# A nanobody interface on a SnoaL-like domain

## The site

A binder at this site had to reconcile several kinds of chemistry. The target, a SnoaL-like domain-containing protein from the fungal order Helotiales, offered a glycine-containing loop with accessible backbone, a threonine-rich helix, and a second helix that mixed nonpolar side chains with lysines and glutamates. The problem was to cover the nonpolar surface without leaving neighbouring polar groups short of partners.

Target sequence: MAASKNNHTLETLWKHMSTLSPTTPLGTLTEITTFFAPTGSFYLHGMTQGPSTSHASLITTLQTLQTYWKIVERKLVTHVEGEDGTIVNAMSNKLLILGKEVNGFAECEVVRFDEDARIKEYLLYCDAAAVKEAFAQKAVEEEE

Starting nanobody (VHH): EVQLVESGGGLVQAGGSLRLSCVASGITRISFAMAWYRQPPGNERDWVATIIGSNTFYADSVKGRFTVSRDNAKNTLYLQMNSLEPEDTATYYCWDFERDIWGQGTLVTVSS

This is the structural model for those sequences.
Amino acid sequence: MAASKNNHTLETLWKHMSTLSPTTPLGTLTEITTFFAPTGSFYLHGMTQGPSTSHASLITTLQTLQTYWKIVERKLVTHVEGEDGTIVNAMSNKLLILGKEVNGFAECEVVRFDEDARIKEYLLYCDAAAVKEAFAQKAVEEEE
Amino acid sequence: EVQLVESGGGLVQAGGSLRLSCVASGITRISFAMAWYRQPPGNERDWVATIIGSNTFYADSVKGRFTVSRDNAKNTLYLQMNSLEPEDTATYYCWDFERDIWGQGTLVTVSS
């Protein structure tokens, strides 16, 4: 079965997200915004900031994210595409959070699209405990 | 018991400045990631600014006017608010990401 345009957009987004680092140039971040509708929202539920709802605020969110987060391995556990084109991916990922390895990080993305296969709403759900632990450990290390 | 207490709110005219403080107690240091949110009257809580280590990030509506900073020796998070506008009227809350605790809030009212 041919992959949907919506799924192609989402998988292309992840290709770009996998290249993020603290030195990622602004042009790369701007390119990521083109996968989103102009008012498309991006929200990492329970993480360090509230939802973005514009390309400009998405750039700020990505700039925040790249200071602490890196995806090492994305493992798709369950993929569902609804009749309305909504994609739900349950994932078990390997991350680096402030350089600390986090394995088997369970998270779920729920992604809605417009008629041009641009992201209208991106929601991520996870239990942030492992991320919070990495932040706490970094704080201790910086005290020397 | 860990507590966050905001202060520095009040009534100010448009164009004015205020500095908010968030003092943490019951801990030896504030968390590596801290944030300010605000809740305008009758509305949902909106993100304002985040500090992660030494890096700072701002909502578009406050960028260039607000500055978040911290003093780890005093267990205090700050929000310097300049060029205040009536739409900045809100109760301002500090948030500790790692501990998932909020302060009780401090009211800022900006008159035209």
């Amino acid at each position: 079965m041919a992959a949907s345009k919506n799924n192609h957009t989402l998988e292309t987004l992840w290709k770009h997200m996998s290249t993020l680092s603290p030195t990622t140039p602004l042009g790369t971040l701007t390119e990521i915004t083109t996968f989103f509708a102009p008012t498309g929202s991006f929200y990492l539920h329970g993480m360090t900031q509230g939802p973005s709802t514009s390309h400009a605020s998405l750039i700020t969110t990505l700039q925040t994210l790249q200071t602490y987060w890196k995806i090492v391995e994305r493992k798709l556990v369950t993929h569902v595409e609804g009749e309305d084109g909504t994609i739900v991916n349950a994932m078990s990922n390997k991350l680096l959070i402030l350089g600390k390895e986090v394995n088997g990080f369970a998270e779920c993305e729920v992604v809605r699209f417009d008629e041009d296969a641009r992201i209208k709403e991106y929601l991520l759900y996870c239990d942030a405990a492992a991320v919070k632990e990495a932040f706490a450990q970094k704080a201790v290390e910086e005290e020397e | 018991e860990v507590q966050l207490v905001e202060s520095g709110g009040g009534l100010v005219q448009a164009g004015g400045s205020l500095r908010l403080s968030c003092v943490a107690s019951g801990i030896t240091r504030i968390s590596f990631a801290m944030a300010w949110y605000r809740q305008p009257p009758g509305n949902e809580r909106d993100w304002v600014a985040t500090i992660i280590g030494s890096n700072t990030f701002y909502a578009d509506s406050v960028k260039g006017r607000f500055t978040v900073s911290r003093d780890n020796a005093k267990n205090t998070l700050y929000l310097q608010m300049n060029s205040l506008e009536p739409e900045d009227t809100a109760t301002y809350y500090c948030w500790d990401f790692e501990r998932d605790i909020w302060g009780q809030g401090t009211l800022v009212t900006v008159s035209s």

All structures and outcomes described here came from computation, and none was measured. Residues are numbered sequentially along each chain, without an antibody numbering scheme. Every mutation was in the binder, and each candidate was made from and compared with the template, the best design up to that point.

## The three CDR loops

The first candidate was F57Y/E98T. In CDR2, F57 lay against target Q63, T64 and T67, while E98 in CDR3 touched target F135. The candidate scored far below the template and had no reliable binding pose. Either the added hydroxyl or the shortened, uncharged side chain could have been responsible.

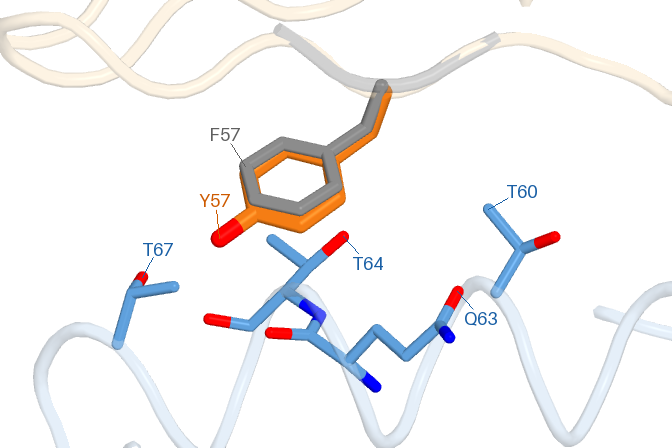
F57Y laid onto the earlier pose near target T60, Q63, T64 and T67, with the old side chain gray, the new one orange and target residues blue. The close-ups each come from a single predicted structure, whose polar contacts are dashed; the text follows the consensus of the predictions, so the two can differ.

R29H/T50K changed two polar contacts. R29 in CDR1 touched target A139 and formed a salt bridge with target E143, and T50 in CDR2 hydrogen-bonded to the backbone of target T48. Predicted affinity decreased sharply, and the complex could not be modelled with confidence. Histidine is shorter than arginine and usually neutral, and lysine may have been too long for a close backbone contact.

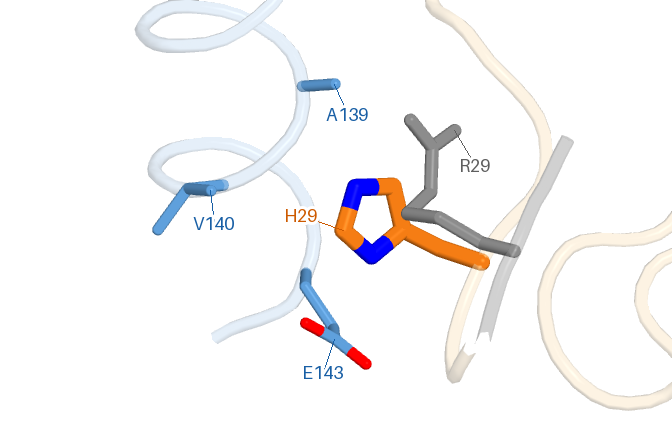
R29H beside target A139, V140 and E143.

In F32W/F57L, the first mutation enlarged a CDR1 ring that rested on target L98, F135, K138, A139 and E142. The second removed the ring from the target's T64 helix. This pair ranked far lower, with no dependable placement. Crowding at position 32 was one possible cause, although the two mutations were not separated.

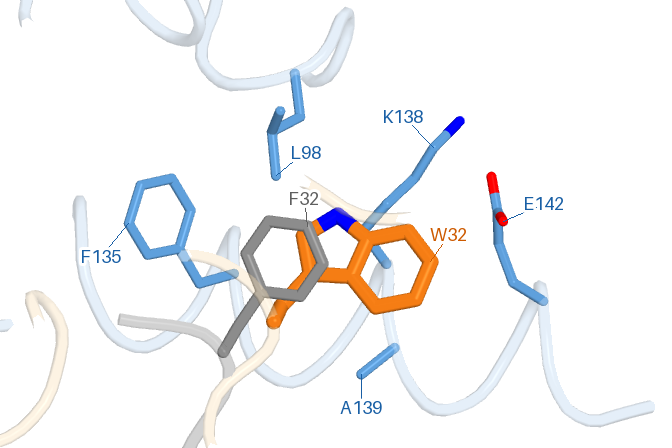
F32W among target L98, F135, K138, A139 and E142.

F32N/F97G replaced both F32 and the CDR3 phenylalanine that contacted target M47, T48, V131, K132 and F135. The modelled interaction became much weaker, and its geometry was uncertain. Removing two rings from around target F135 probably sacrificed too much buried nonpolar surface.

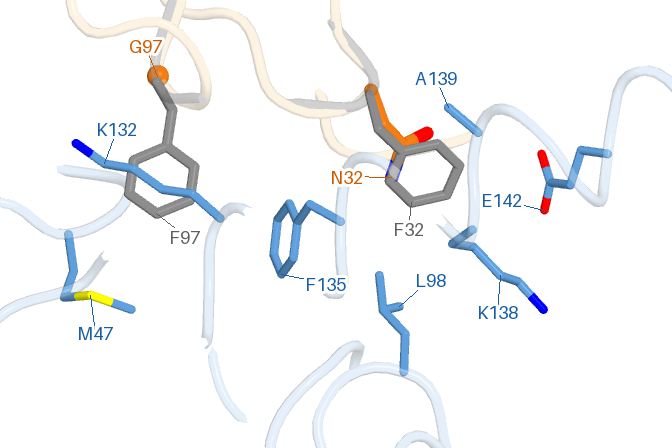
F97G and F32N laid onto the earlier pose near target M47, L98, K132, F135, K138 and E142.

## Charged positions around the F135 helix

R29F exchanged the arginine paired with target E143 for an aromatic ring. On this template it was predicted to be very harmful, and no credible pose emerged. The starting interface may have depended on the salt bridge, which phenylalanine could not form.

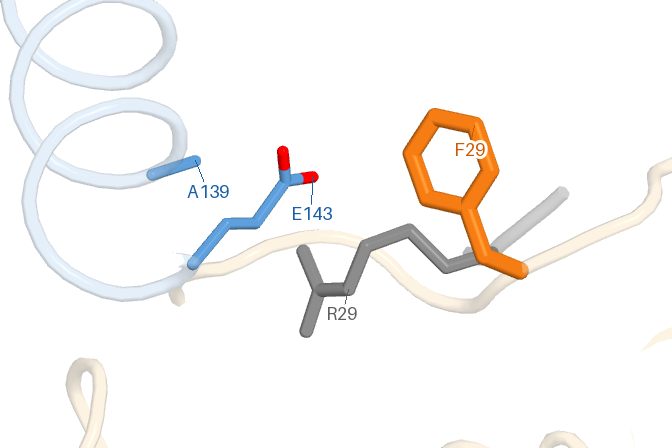
R29F next to target A139 and E143.

I52E/D100N added a charge in CDR2 and removed one in CDR3. I52 had sat against target T48, Y68 and F135, whereas D100 only grazed target K132. The candidate ranked far below the template and lacked a trustworthy pose. Burying a carboxylate beside aromatic rings is costly, which made I52E a plausible but unproven cause.

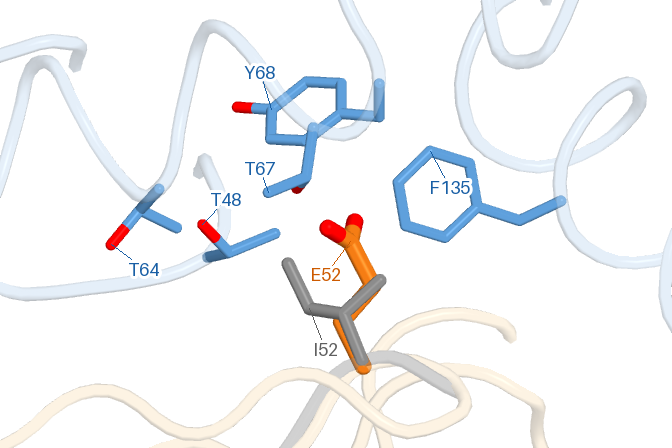
I52E laid onto the earlier pose near target T48, T64, T67, Y68 and F135.

E98R/D100H replaced the two CDR3 acids, which lay by target F135 and K132 respectively. Predicted affinity fell steeply, leaving the binder's placement unresolved. A more positive loop may have been repelled by the target lysine.

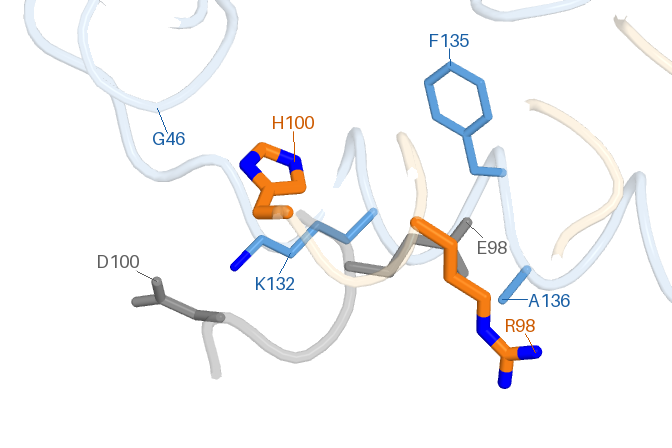
E98R and D100H with target G46, K132, F135 and A136.

## Between the G46 loop and the helices

F57T/F97Y altered the ring on the target's T64 helix and the ring spanning target M47 and F135. This candidate scored above the starting design and became the template. T57 hydrogen-bonded to target T64 and touched target Q49. Y97 retained most of the old packing and added a hydrogen bond to the backbone of target G46. Elsewhere, binder Y37 gained a hydrogen bond to the backbone of target T48, while binder R29 lost its salt bridge. Both new hydroxyl-bearing residues had found polar partners, a likely source of the gain, but neither was tried alone.

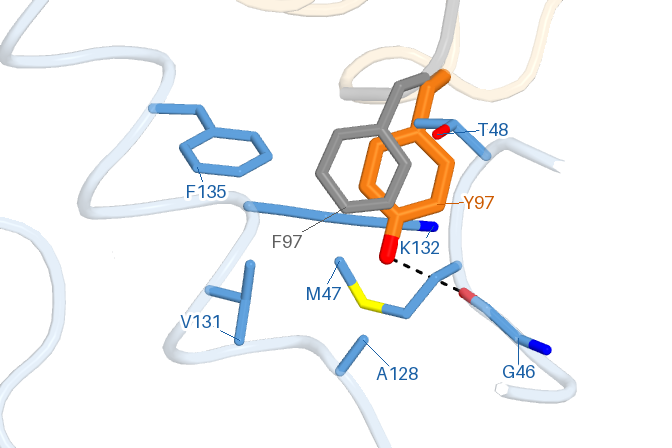
F97Y among target G46, M47, T48, V131, K132 and F135.

F32R placed a positive charge where the ring now touched target F135, K138, A139 and E142. The modelled interaction was far weaker, and no pose could be assigned confidently. With R29 still present, a second arginine may have concentrated too much positive charge in CDR1, close to target K138.

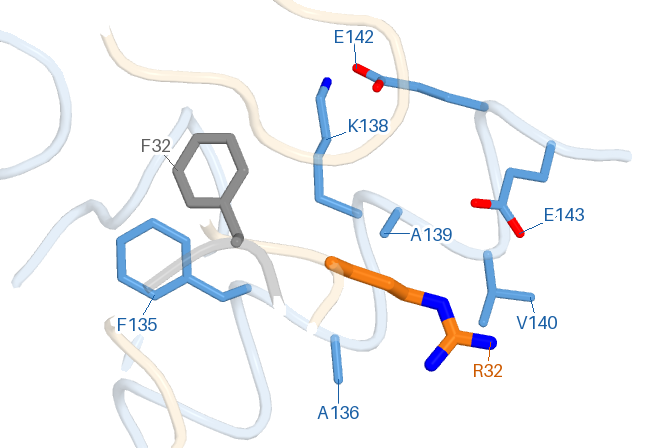
F32R near target F135, K138, A139, E142 and E143.

Y97H/E98Y changed adjacent CDR3 residues. Y97 linked target G46 to F135, and E98 touched target F135 and hydrogen-bonded to the backbone of target A136. The candidate ranked lower. H97 preserved the hydrogen bond to target G46 but no longer packed against it or M47, and Y98 touched target K132 and A136 without a hydrogen bond. Reduced packing and the missing bond could each have contributed.

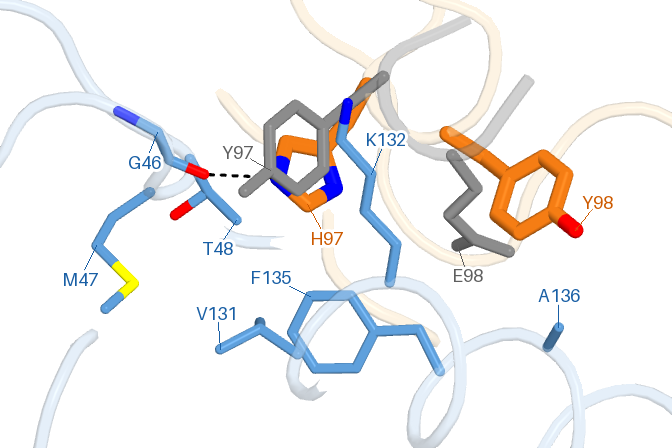
Y97H and E98Y near target G46, M47, T48, K132, F135 and A136.

Y97I substituted a branched aliphatic side chain for the tyrosine that reached target G46, M47, T48, K132 and F135. It scored far below the template. The binder shifted, I97 made only marginal contact with target F135, and CDR1 lost contacts with target F135, A139 and E143. Hydrophobicity alone seemed insufficient here, and the ring's shape and reach probably helped to position the whole binder.

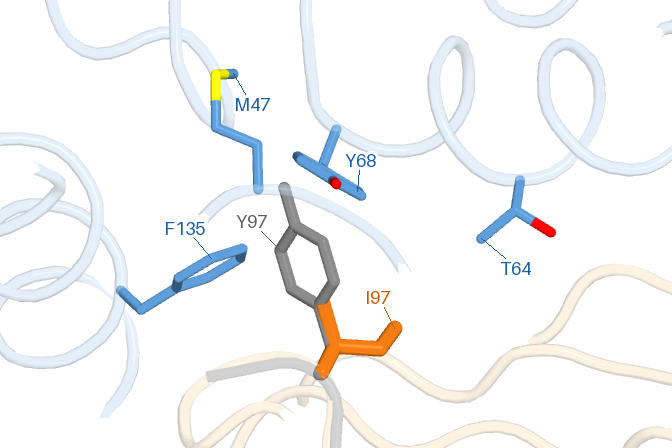
Y97I with the old binder laid onto the new pose, near target M47, T64, Y68 and F135.

## CDR1 and CDR3 along the F135 helix

R29F was then tried on the template carrying T57 and Y97. Here R29 touched target A139, V140 and E143 and hydrogen-bonded to the backbone of target A136, but formed no salt bridge. Predicted affinity increased, and the mutation was carried forward. F29 covered the same three side chains without the hydrogen bond. In CDR2, I52 and N55 gained contact with target T64, and T57 moved its hydrogen bond to target Q49. The contrast with the earlier R29F candidate suggested that, once the ion pair was gone, a ring suited this largely nonpolar patch better than arginine.

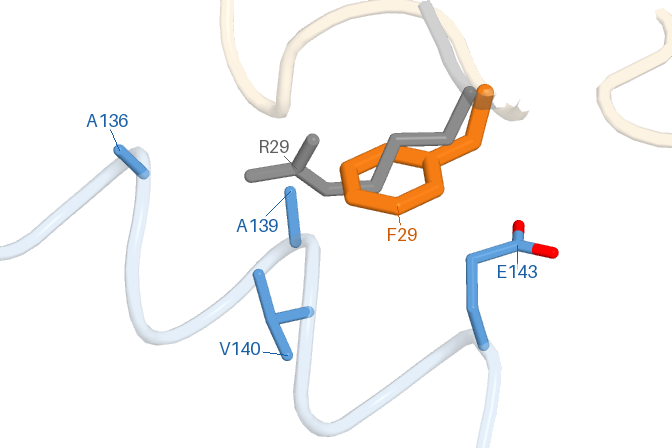
R29F against target A136, A139, V140 and E143.

I52L/E98T combined an isomeric exchange against target T64, Y68 and F135 with shortening of the glutamate that touched target K132, F135 and A136. The pair was predicted to be harmful. L52 kept the same partners, whereas T98 touched only target A136 and lacked the backbone hydrogen bond. The contacts therefore pointed toward position 98, without excluding a cost from leucine.

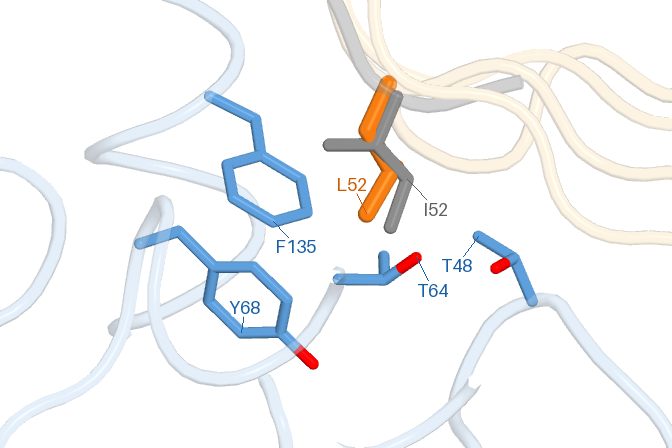
I52L beside target T48, T64, Y68 and F135.

F32R was revisited with F29 in place, replacing a ring that contacted target L98, F135, K138 and E142. The candidate ranked about level with the template and was not retained. R32 still packed against target L98 and F135 and formed a salt bridge with target E142, while binder D100 paired with target K132. However, F29 lost target A139 and V140, and I52 lost target F135. The new ion pairs apparently offset the lost packing, and arginine may have been tolerated because position 29 was now neutral.

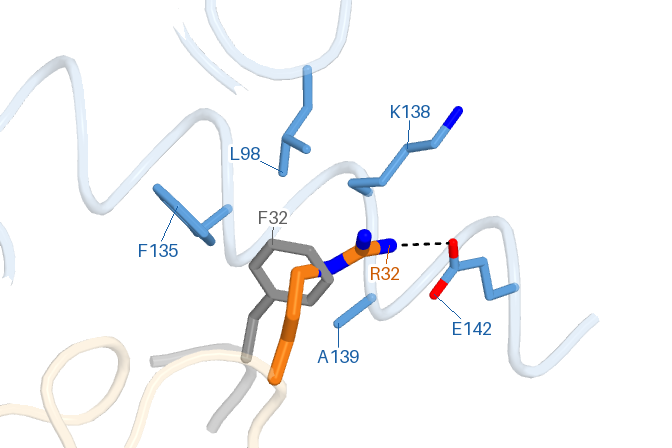
F32R with target L98, F135, K138, A139 and E142.

E98T alone tested the glutamate that contacted target K132 and F135 and hydrogen-bonded to the backbone of target A136. The modelled interaction weakened. T98 touched target F135 and A136 but lost both the lysine contact and the hydrogen bond, probably because it was too short, and nothing in this template appeared to compensate.

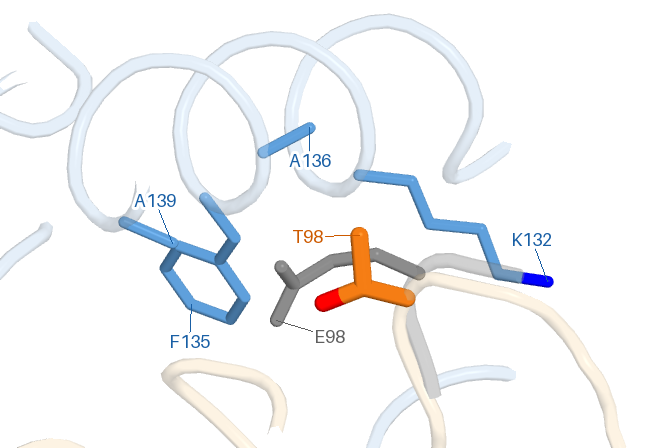
E98T near target K132, F135, A136 and A139.

## The T48 contact and the flanks of F135

W95N removed a CDR3 tryptophan that rested on target T48. The candidate ranked below the template. N95 made no persistent contact with the target, and binder E98 lost its contact with target K132. The large ring may have supported the conformation of CDR3 as well as touching the target.

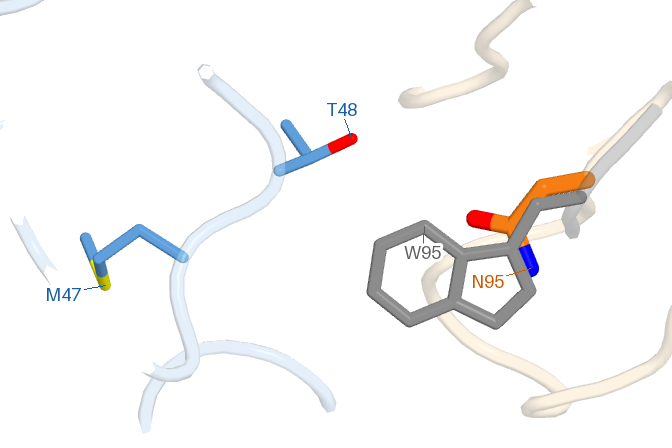
W95N beside target M47 and T48.

F32E/W95T replaced that tryptophan together with the ring lying on target L98, F135, K138 and E142. Predicted affinity dropped greatly, and no convincing pose remained. Repulsion between binder E32 and target E142 may have compounded the loss of two aromatic side chains.

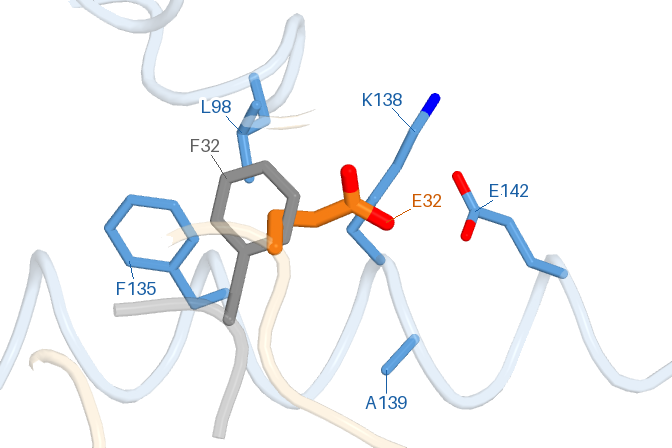
F32E among target L98, F135, K138, A139 and E142.

F32R/E98T combined mutations on either side of target F135, where F32 also reached target L98, K138 and E142, and E98 reached target K132 and A136. The pair scored above the template and replaced it. R32 formed its salt bridge with target E142, T98 touched target F135 and A136, and binder D100 paired with target K132. Binder Y97 gained target V131, while F29 and I52 lost some packing. On the same template, F32R alone had been neutral and E98T unfavorable, so the benefit required both. Perhaps E98 became dispensable once D100 engaged the lysine, but the contacts closely resembled those of F32R alone and did not explain the gain.

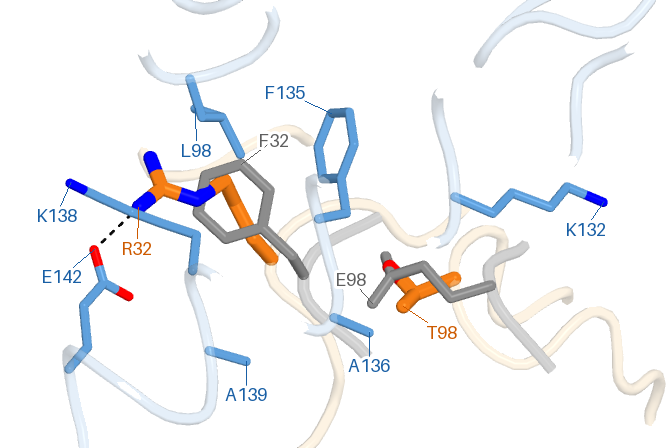
F32R and E98T with target L98, K132, F135, A136, K138 and E142.

## The resulting interface

The best design carried R29F/F32R/F57T/F97Y/E98T. It ranked far above the starting nanobody, and its interface was predicted with confidence.

Final sequence: EVQLVESGGGLVQAGGSLRLSCVASGITFISRAMAWYRQPPGNERDWVATIIGSNTTYADSVKGRFTVSRDNAKNTLYLQMNSLEPEDTATYYCWDYTRDIWGQGTLVTVSS

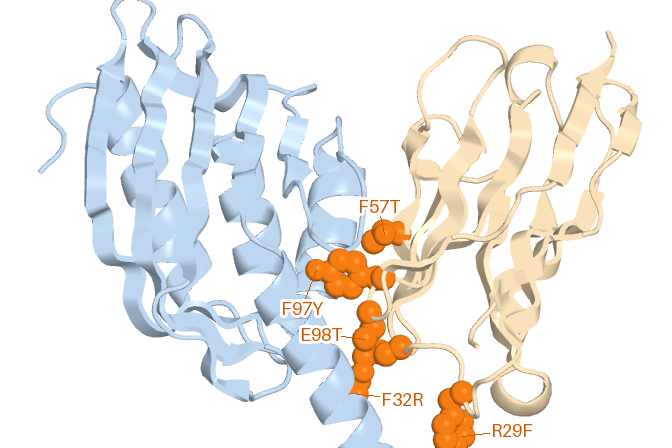
The whole final complex, with the target pale blue, the binder pale orange and side chains that differ from the start as orange spheres.

The predictions favored an aromatic residue at binder position 97, preferably a tyrosine that packed between target M47 and F135 and hydrogen-bonded to the backbone of target G46. Around it, they favored nonpolar I52 against target Y68 and small hydroxyl-bearing residues at 50 and 57, facing target T48 and Q49. W95 was worth keeping, although it was not among the final contacts. The unmutated framework also contributed, with W47 on target Q49 and G50, and D60 hydrogen-bonded to target T53, S54 and S57.

Along the target's F135 helix, the preferred arrangement was binder R32 opposite target E142 and binder D100 opposite target K132, with phenylalanine at 29 and threonine at 98. These choices depended on one another: F29 helped only after F57T/F97Y, R32 was tolerated only with F29, and T98 helped only with R32. The predictions argued against losing the ring at 95 or 97 and against arginines at both 29 and 32. Less certainly, because the evidence came from paired mutations, they disfavored acids at 32 or 52, lysine at 50, and a more positive CDR3 beside target K132.